# Reading a nanobody interface, mutation by mutation

The starting design is a nanobody (VHH) with no reliably modelled position on its target, an antibiotic biosynthesis monooxygenase from Actinomycetaceae, or possibly one domain of it. Every structure and outcome here is computed, not measured.

Target sequence: MTFVNICALSYPQGAEKMIEERFAHRAEMVDTMEGFRAFKLLRPVEGENRYYVVTEWESEEAFNKYMEWRDTRPDPAKQPQNTGMEITLMNFETVEDTEVAGK

Starting nanobody: EVQLVESGGGLVQAGGFLRLSCELRGSSRSLRNMAWFRQAPGKEREFVAGMFWGAYVNEFVKGRFTISRDNAKSTVYLQMSSLKPEDTAIYFCARLKNTGRIRDPNDYKYWGRGTQVTVSS

Structure prediction before any mutation:
């Protein structure tokens, strides 16, 4: 069982390249965190209009420690303000018995 | 528990500026998931700006309002400039607990009492 956090990004038309470039190397920063398992950026194709930033962790505790670290560290470079975007935060646990082995 | 205390509101002429402050009191030191909403008379609360993984700002106030934080003071700020009469509202500080849509006031668990901003012509 793993813990999965999804940040769904509603975005203005034309921001696709900026979003993909902004997150292109995100995994390199987060993969140094204890308990980190995986990072995915999902581009919408059909049935969904939002990008999904998906992170997978060994546990909810590992994710919460990362979020606390990120929220409390100094920010030496200002990030641009996001306009025209909305995020939705969602949390899941994987159901291990449903994983298809060795395809 | 968590308490949110707003300050800095007041009466200002159009074109002026104000800085609103929201102090987080209680056991939490993290300023994550903090947002500003506003409510004009007869209208619903609307999202103004939020501090989540980054700064999110409503299109209506783009370029005029900036959200920032000071972790040492446990305080989130809303810097308001180029104020217009239509910015007149009660401004509320709010905190989204762990999940939800950041622009939906119904998903926010904690709210301050609000601070009045009045912009005269």
């Amino acid at each position: 069982m793993t813990f999965v956090n999804i940040c769904a990004l509603s975005y203005p038309q034309g921001a696709e390249k900026m979003i993909e470039e902004r997150f292109a190397h995100r995994a390199e920063m987060v993969d140094t965190m204890e308990g980190f398992r995986a990072f995915k950026l999902l581009r919408p194709v059909e049935g969904e209009n939002r990008y999904y930033v998906v992170t997978e962790w060994e546990s909810e505790e590992a994710f919460n420690k990362y979020m606390e670290w990120r929220d409390t560290r100094p920010d030496p470079a200002k990030q641009p303000q996001n306009t025209g975007m909305e995020i939705t935060l969602m949390n899941f646990e994987t159901v291990e018995d449903t994983e298809v082995a060795g395809k | 528990e968590v308490q949110l205390v707003e300050s800095g509101g007041g009466l200002v002429q159009a074109g002026g500026f104000l800085r609103l402050s929201c102090e987080l009191r209680g056991s939490s030191r993290s300023l994550r998931n903090m947002a500003w909403f506003r409510q004009a008379p007869g209208k619903e609360r609307e999202f103004v700006a939020g501090m989540f993984w980054g700064a999110y700002v409503n299109e209506f106030v783009k370029g005029r309002f900036t959200i920032s934080r000071d972790n040492a003071k446990s305080t989130v700020y809303l810097q308001m400039s180029s104020l217009k009469p239509e910015d007149t509202a009660i401004y509320f500080c709010a905190r989204l607990k762990n999940t939800g849509r950041i622009r939906d006031p119904n998903d926010y668990k904690y709210w301050g009492r609000g601070t009045q901003v009045t912009v005269s012509s």

Numbering runs sequentially along each chain, without an antibody scheme. Mutations are always in the nanobody, and each variant is compared with the baseline, the best design so far.

## 1. G100L

Problem: G100, in CDR3, has no dependable contacts yet. With G100L, is the binder predicted to become less sticky toward the target?

Solution: Yes, less sticky. Neither design docks convincingly, so contacts cannot explain the drop.

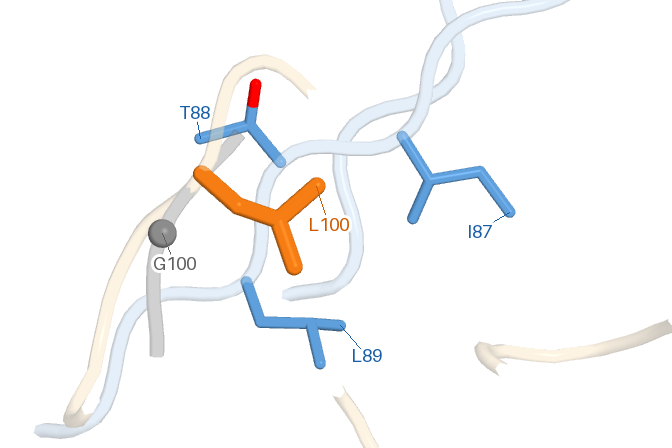
G100L near target I87, T88 and L89, with the old side chain gray, the new one orange and target residues blue. Only one of the repeated predictions is pictured each time, with dashes for its possible hydrogen bonds; the discussion ignores those that don't recur across predictions.

## 2. A55L

Problem: A55, in CDR2, also lacks established partners. Is A55L predicted to strengthen or weaken binding?

Solution: It is predicted to strengthen it, and a credible complex emerges. L55 rests against target loop residue Q79 and hydrogen-bonds through its backbone to target N82. The larger hydrophobic side chain may help anchor CDR2. A55L enters the baseline.

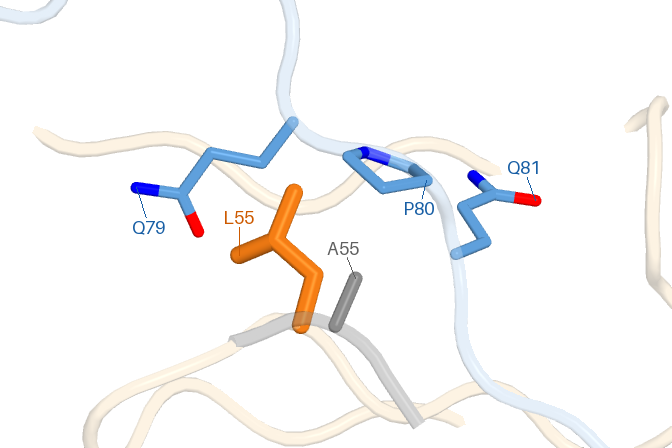
A55L beside target Q79, P80 and Q81.

## 3. R101L

Problem: R101, in CDR3, forms a salt bridge with target E86 and leans on target T88. Predict the consequence of R101L for target engagement.

Solution: Probably much weaker engagement, with no reliable placement left. Leucine cannot pair with an acidic side chain, which suggests the salt bridge matters.

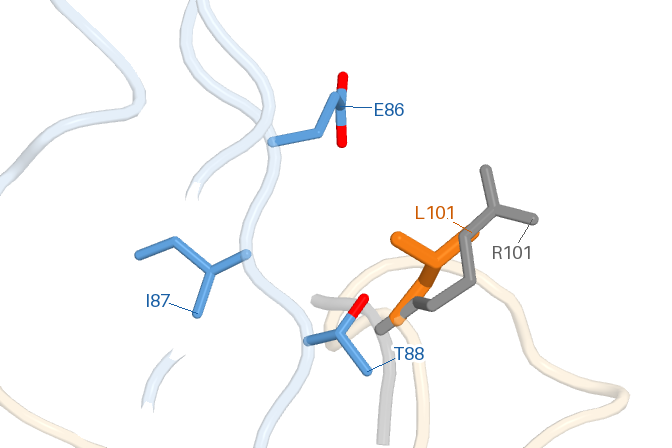
R101L with target E86, I87 and T88.

## 4. V57L/G100A

Problem: V57, in CDR2, touches target Q81 and shares a backbone hydrogen bond with target N82. G100 bonds similarly to target L89. Characterise the predicted effect of V57L/G100A.

Solution: Very unfavourable: modelled binding suffers and the docking becomes uncertain. Added bulk could disturb either backbone pairing, but the mutations cannot be judged separately.

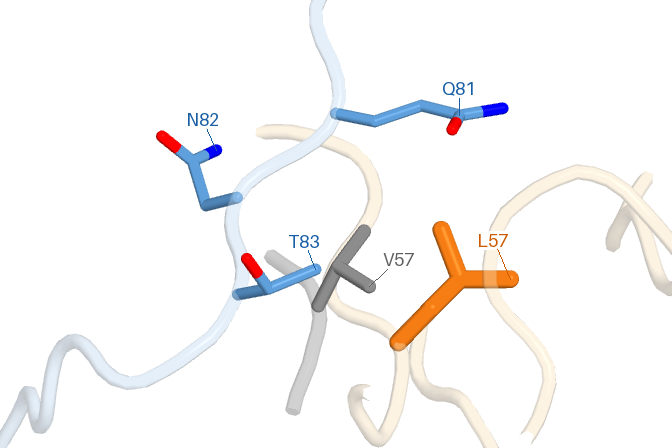
V57L near target Q81, N82 and T83.

## 5. L55A/G100Y

Problem: L55 contacts target Q79 and N82, while G100 pairs with the backbone of target L89. Does L55A/G100Y make the modelled binder less sticky?

Solution: Yes, far less sticky in the prediction, and it has no settled position. Undoing the helpful leucine might suffice, though tyrosine could also crowd the target strand.

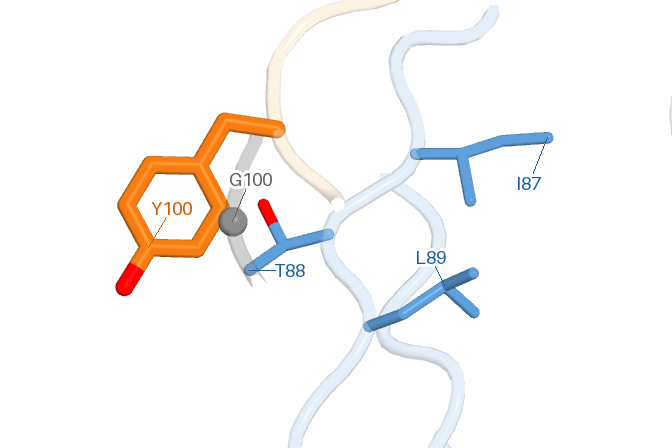
G100Y with target I87, T88 and L89.

## 6. Y56Q/V57E

Problem: In CDR2, Y56 lies against target N82 and I87, and V57 meets target Q81 and N82. Is Y56Q/V57E predicted to strengthen or weaken binding?

Solution: It is predicted to weaken it, leaving the complex ill-defined. Making both side chains more polar may cost hydrophobic contact, though neither mutation is isolated.

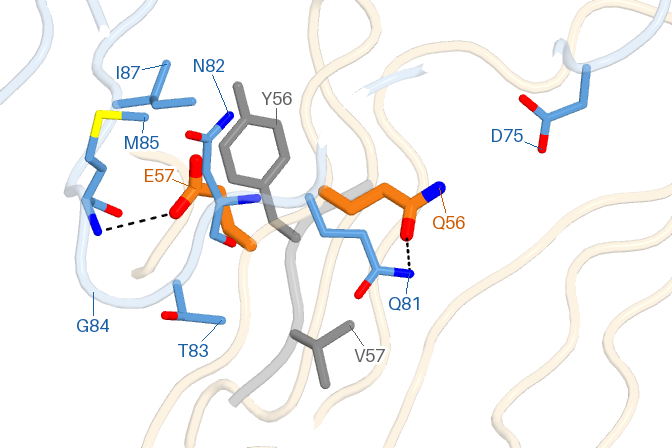
Y56Q/V57E amid target residues including Q81, N82, M85 and I87.

## 7. Y56I

Problem: Y56 still sits against target N82 and I87. Predict the consequence of Y56I for target engagement.

Solution: Probably stronger engagement. The binder shifts, and I56 meets target Q79 and Q81, taking over L55's backbone bonding to target N82. V57 trades target Q81 for M85, while binder S30 and W53 gain hydrogen bonds to target D71 and N5, respectively. A smaller hydrophobic side chain may let CDR2 settle more comfortably. Y56I joins the baseline.

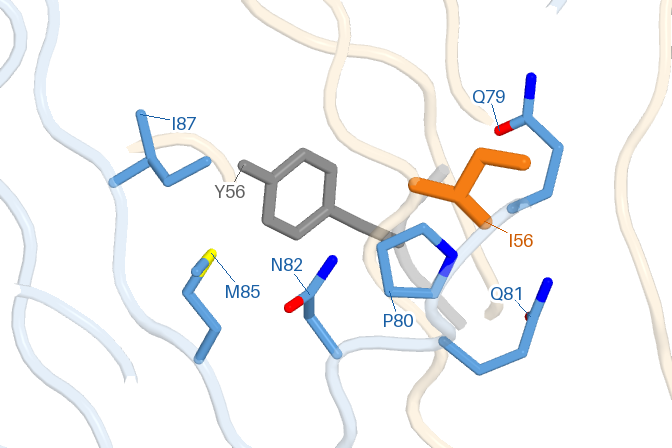
Y56I among target residues including Q79, Q81, N82 and I87.

## 8. V57Y

Problem: V57 now nestles against target M85 and I87. Characterise the predicted effect of V57Y.

Solution: Very unfavourable for modelled binding. The nanobody moves and Y57 touches target Q81 instead. Hydrogen bonds from I56 to target N82 and from W53 to target N5 disappear. The ring is probably too large here, consistent with the earlier losses involving larger residues at this position.

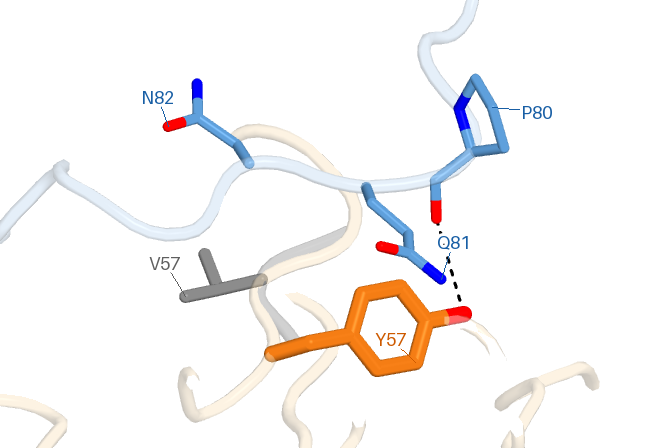
V57Y near target P80, Q81 and N82, with the old binder overlaid on the new pose.

## 9. G100L

Problem: In the present baseline, G100 has a backbone hydrogen bond to target L89. Is G100L now expected to make the binder less sticky?

Solution: Yes, much less sticky is the prediction, and no trustworthy docking remains. Every variant replacing this glycine loses ground, suggesting that the close backbone pairing needs its small size or flexibility.

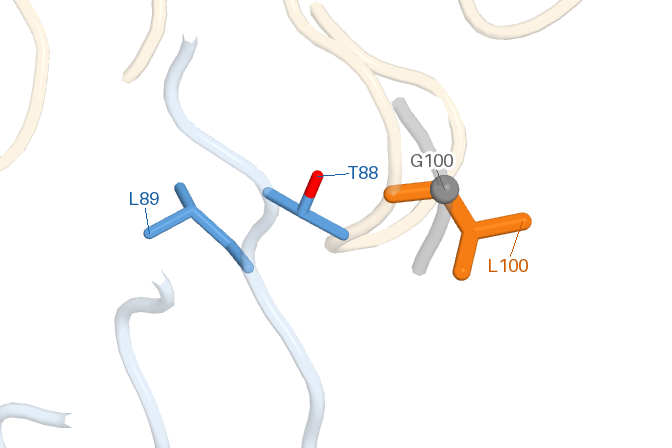
G100L beside target T88 and L89.

## 10. N33I/T99M

Problem: N33, in CDR1, only grazes target L89, while T99, in CDR3, rests on target L89 and M90. Is N33I/T99M predicted to strengthen or weaken binding?

Solution: It is predicted to weaken it greatly, and the placement becomes unreliable. Both replacements are more hydrophobic but may fit this strand poorly. Either could be responsible.

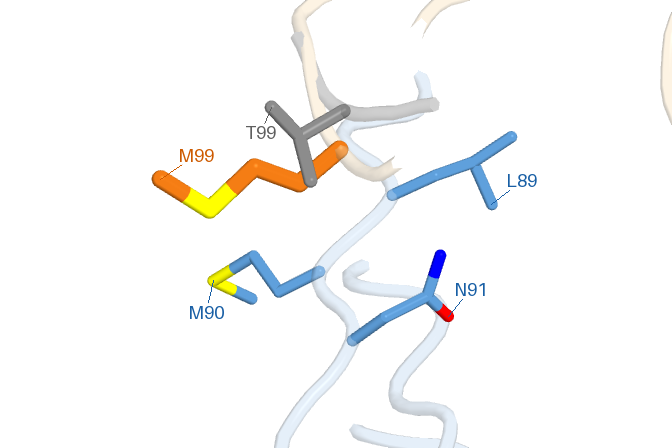
T99M with target L89, M90 and N91.

## 11. L55R

Problem: Since the shift with Y56I, L55 sits against target F23, M85 and I87. Predict the consequence of L55R for target engagement.

Solution: Probably far weaker engagement, without a credible complex. These partners are all nonpolar, so burying a charge among them is likely costly.

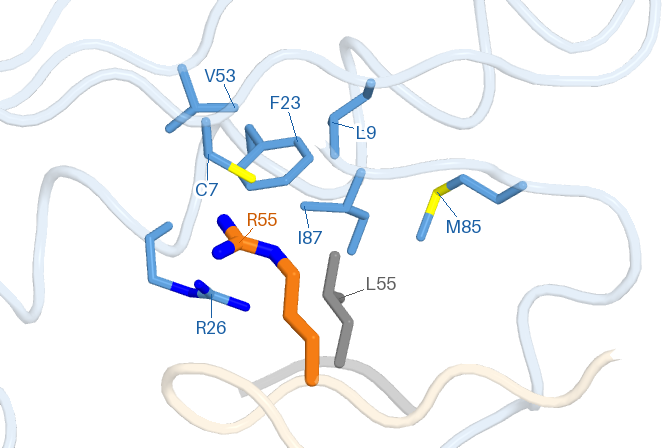
L55R amid target residues including F23, M85 and I87.

## 12. S30K/L96V

Problem: S30, in CDR1, hydrogen-bonds to target helix residue D71, and L96, in CDR3, contacts target L89. Characterise the predicted effect of S30K/L96V.

Solution: Very unfavourable: computed binding suffers and the binder finds no clear seat. Lysine may be too long to replace serine's bond despite its complementary charge, or valine too short to reach target L89.

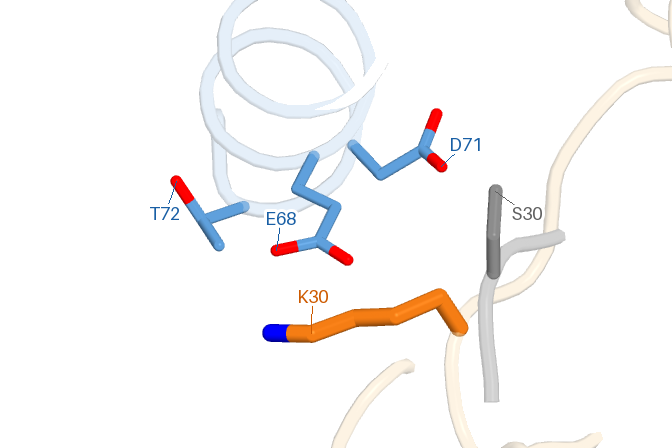
S30K near target E68, D71 and T72.

## 13. R103L

Problem: R103, in CDR3, lies against target E86, forms a salt bridge with it and hydrogen-bonds to the backbone of target M85. Does R103L make the modelled binder less sticky?

Solution: Yes, it is predicted to be far less sticky, with its position in doubt. Leucine's side chain offers neither charge nor hydrogen bonds, which probably suits this polar spot poorly.

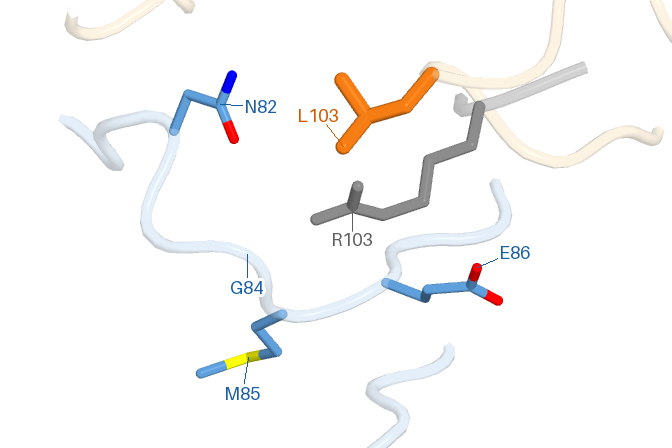
R103L with target N82, G84, M85 and E86.

## 14. S30Y

Problem: S30 still hydrogen-bonds to target D71. Is S30Y predicted to strengthen or weaken binding?

Solution: It is predicted to weaken it. Y30 spreads across target E68, D71 and T72 but loses the hydrogen bond. Broader contact apparently cannot replace a short, well-placed polar link.

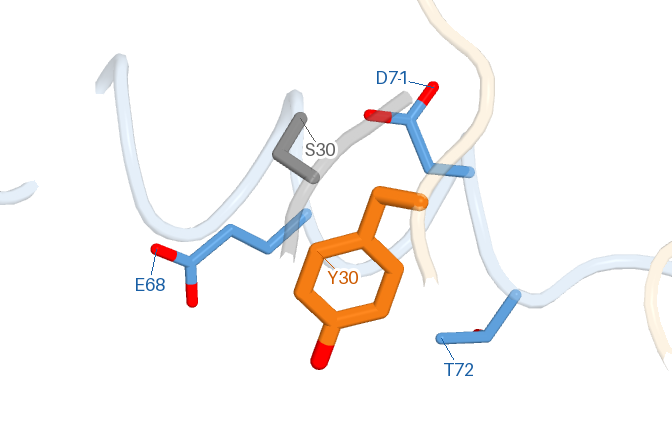
S30Y beside target E68, D71 and T72.

## 15. G54L/R103S

Problem: G54, in CDR2, only brushes target R70, while R103 engages target M85 and E86. Predict the consequence of G54L/R103S for target engagement.

Solution: Probably stronger engagement. L54 reaches target L9 and R22, and S103 hydrogen-bonds to target E86. L55 returns to target Q79, Q81 and N82, although binder R32, W53 and I56 lose hydrogen bonds to target N64, N5 and N82, respectively.

Leucine may fill unused space while serine preserves a polar link, but neither can be credited alone. Both enter the baseline.

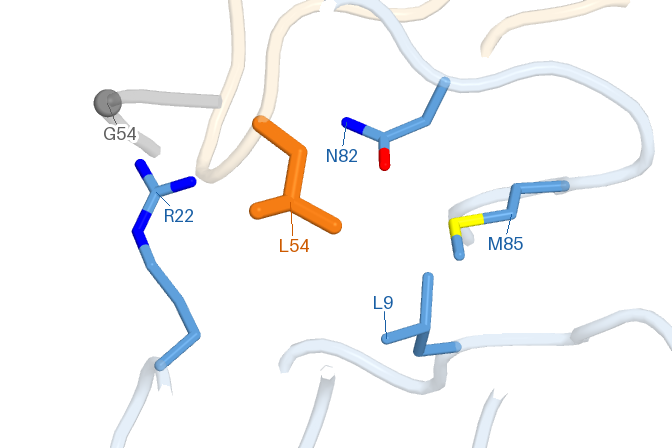
G54L with target L9, R22, N82 and M85, the old binder overlaid on the new pose.

## 16. N58H

Problem: N58, in CDR2, makes only glancing contact with target T83. Characterise the predicted effect of N58H.

Solution: Unfavourable: modelled binding suffers. H58 merely skims target N82 and T83, while L54 loses target L9, and L55 loses target Q79 and a hydrogen bond to N82. The ring may unsettle neighbouring CDR2 residues.

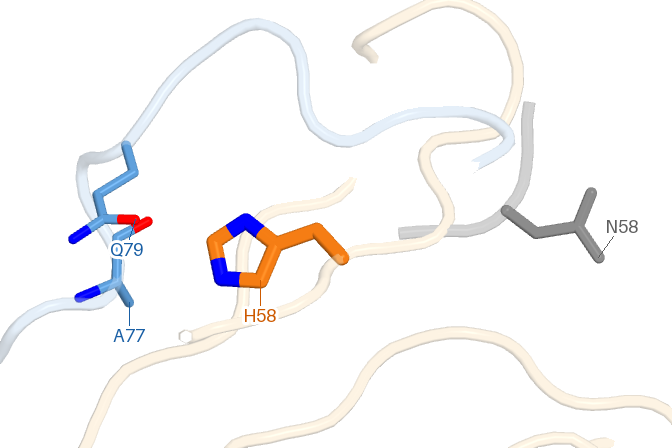
N58H near target A77 and Q79, with the old binder overlaid on the new pose.

## What this target wants

The best design carries G54L/A55L/Y56I/R103S. Its predicted binding is far better than the start's, with moderate confidence in the interface.

Final nanobody: EVQLVESGGGLVQAGGFLRLSCELRGSSRSLRNMAWFRQAPGKEREFVAGMFWLLIVNEFVKGRFTISRDNAKSTVYLQMSSLKPEDTAIYFCARLKNTGRISDPNDYKYWGRGTQVTVSS

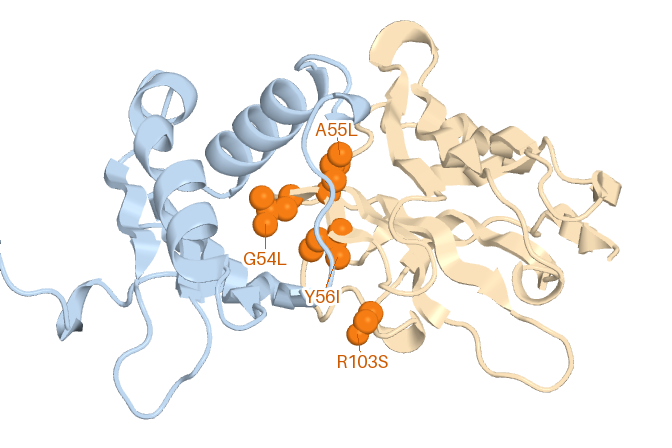
The final complex, with the target pale blue, the binder pale orange and side chains that differ from the start as orange spheres.

The predictions favour a hydrophobic CDR2. Binder W53 contacts target C7, F23, V53 and R70, L54 reaches target L9 and R22, and I56 meets target I87. Binder L55 and V57 hold the target loop around Q81 and N82, helped by backbone hydrogen bonds. Aliphatic side chains suit positions 54 to 57, with valine preferred at 57.

Along the target strand from E86 to N91, the predictions favour glycine at binder position 100 for backbone pairing, flanked by the contacts of L96, T99 and I102. Target E86 is best met by a positive charge at 101 and a hydrogen-bonding side chain at 103. Small, polar S30 suits target D71. Binder framework residues, including R69 and N71, also touch that helix, though no variant tests them.

The predictions argue against replacing G100, putting leucine opposite target E86, placing arginine at 55, or adding rings at 30, 57 or 58.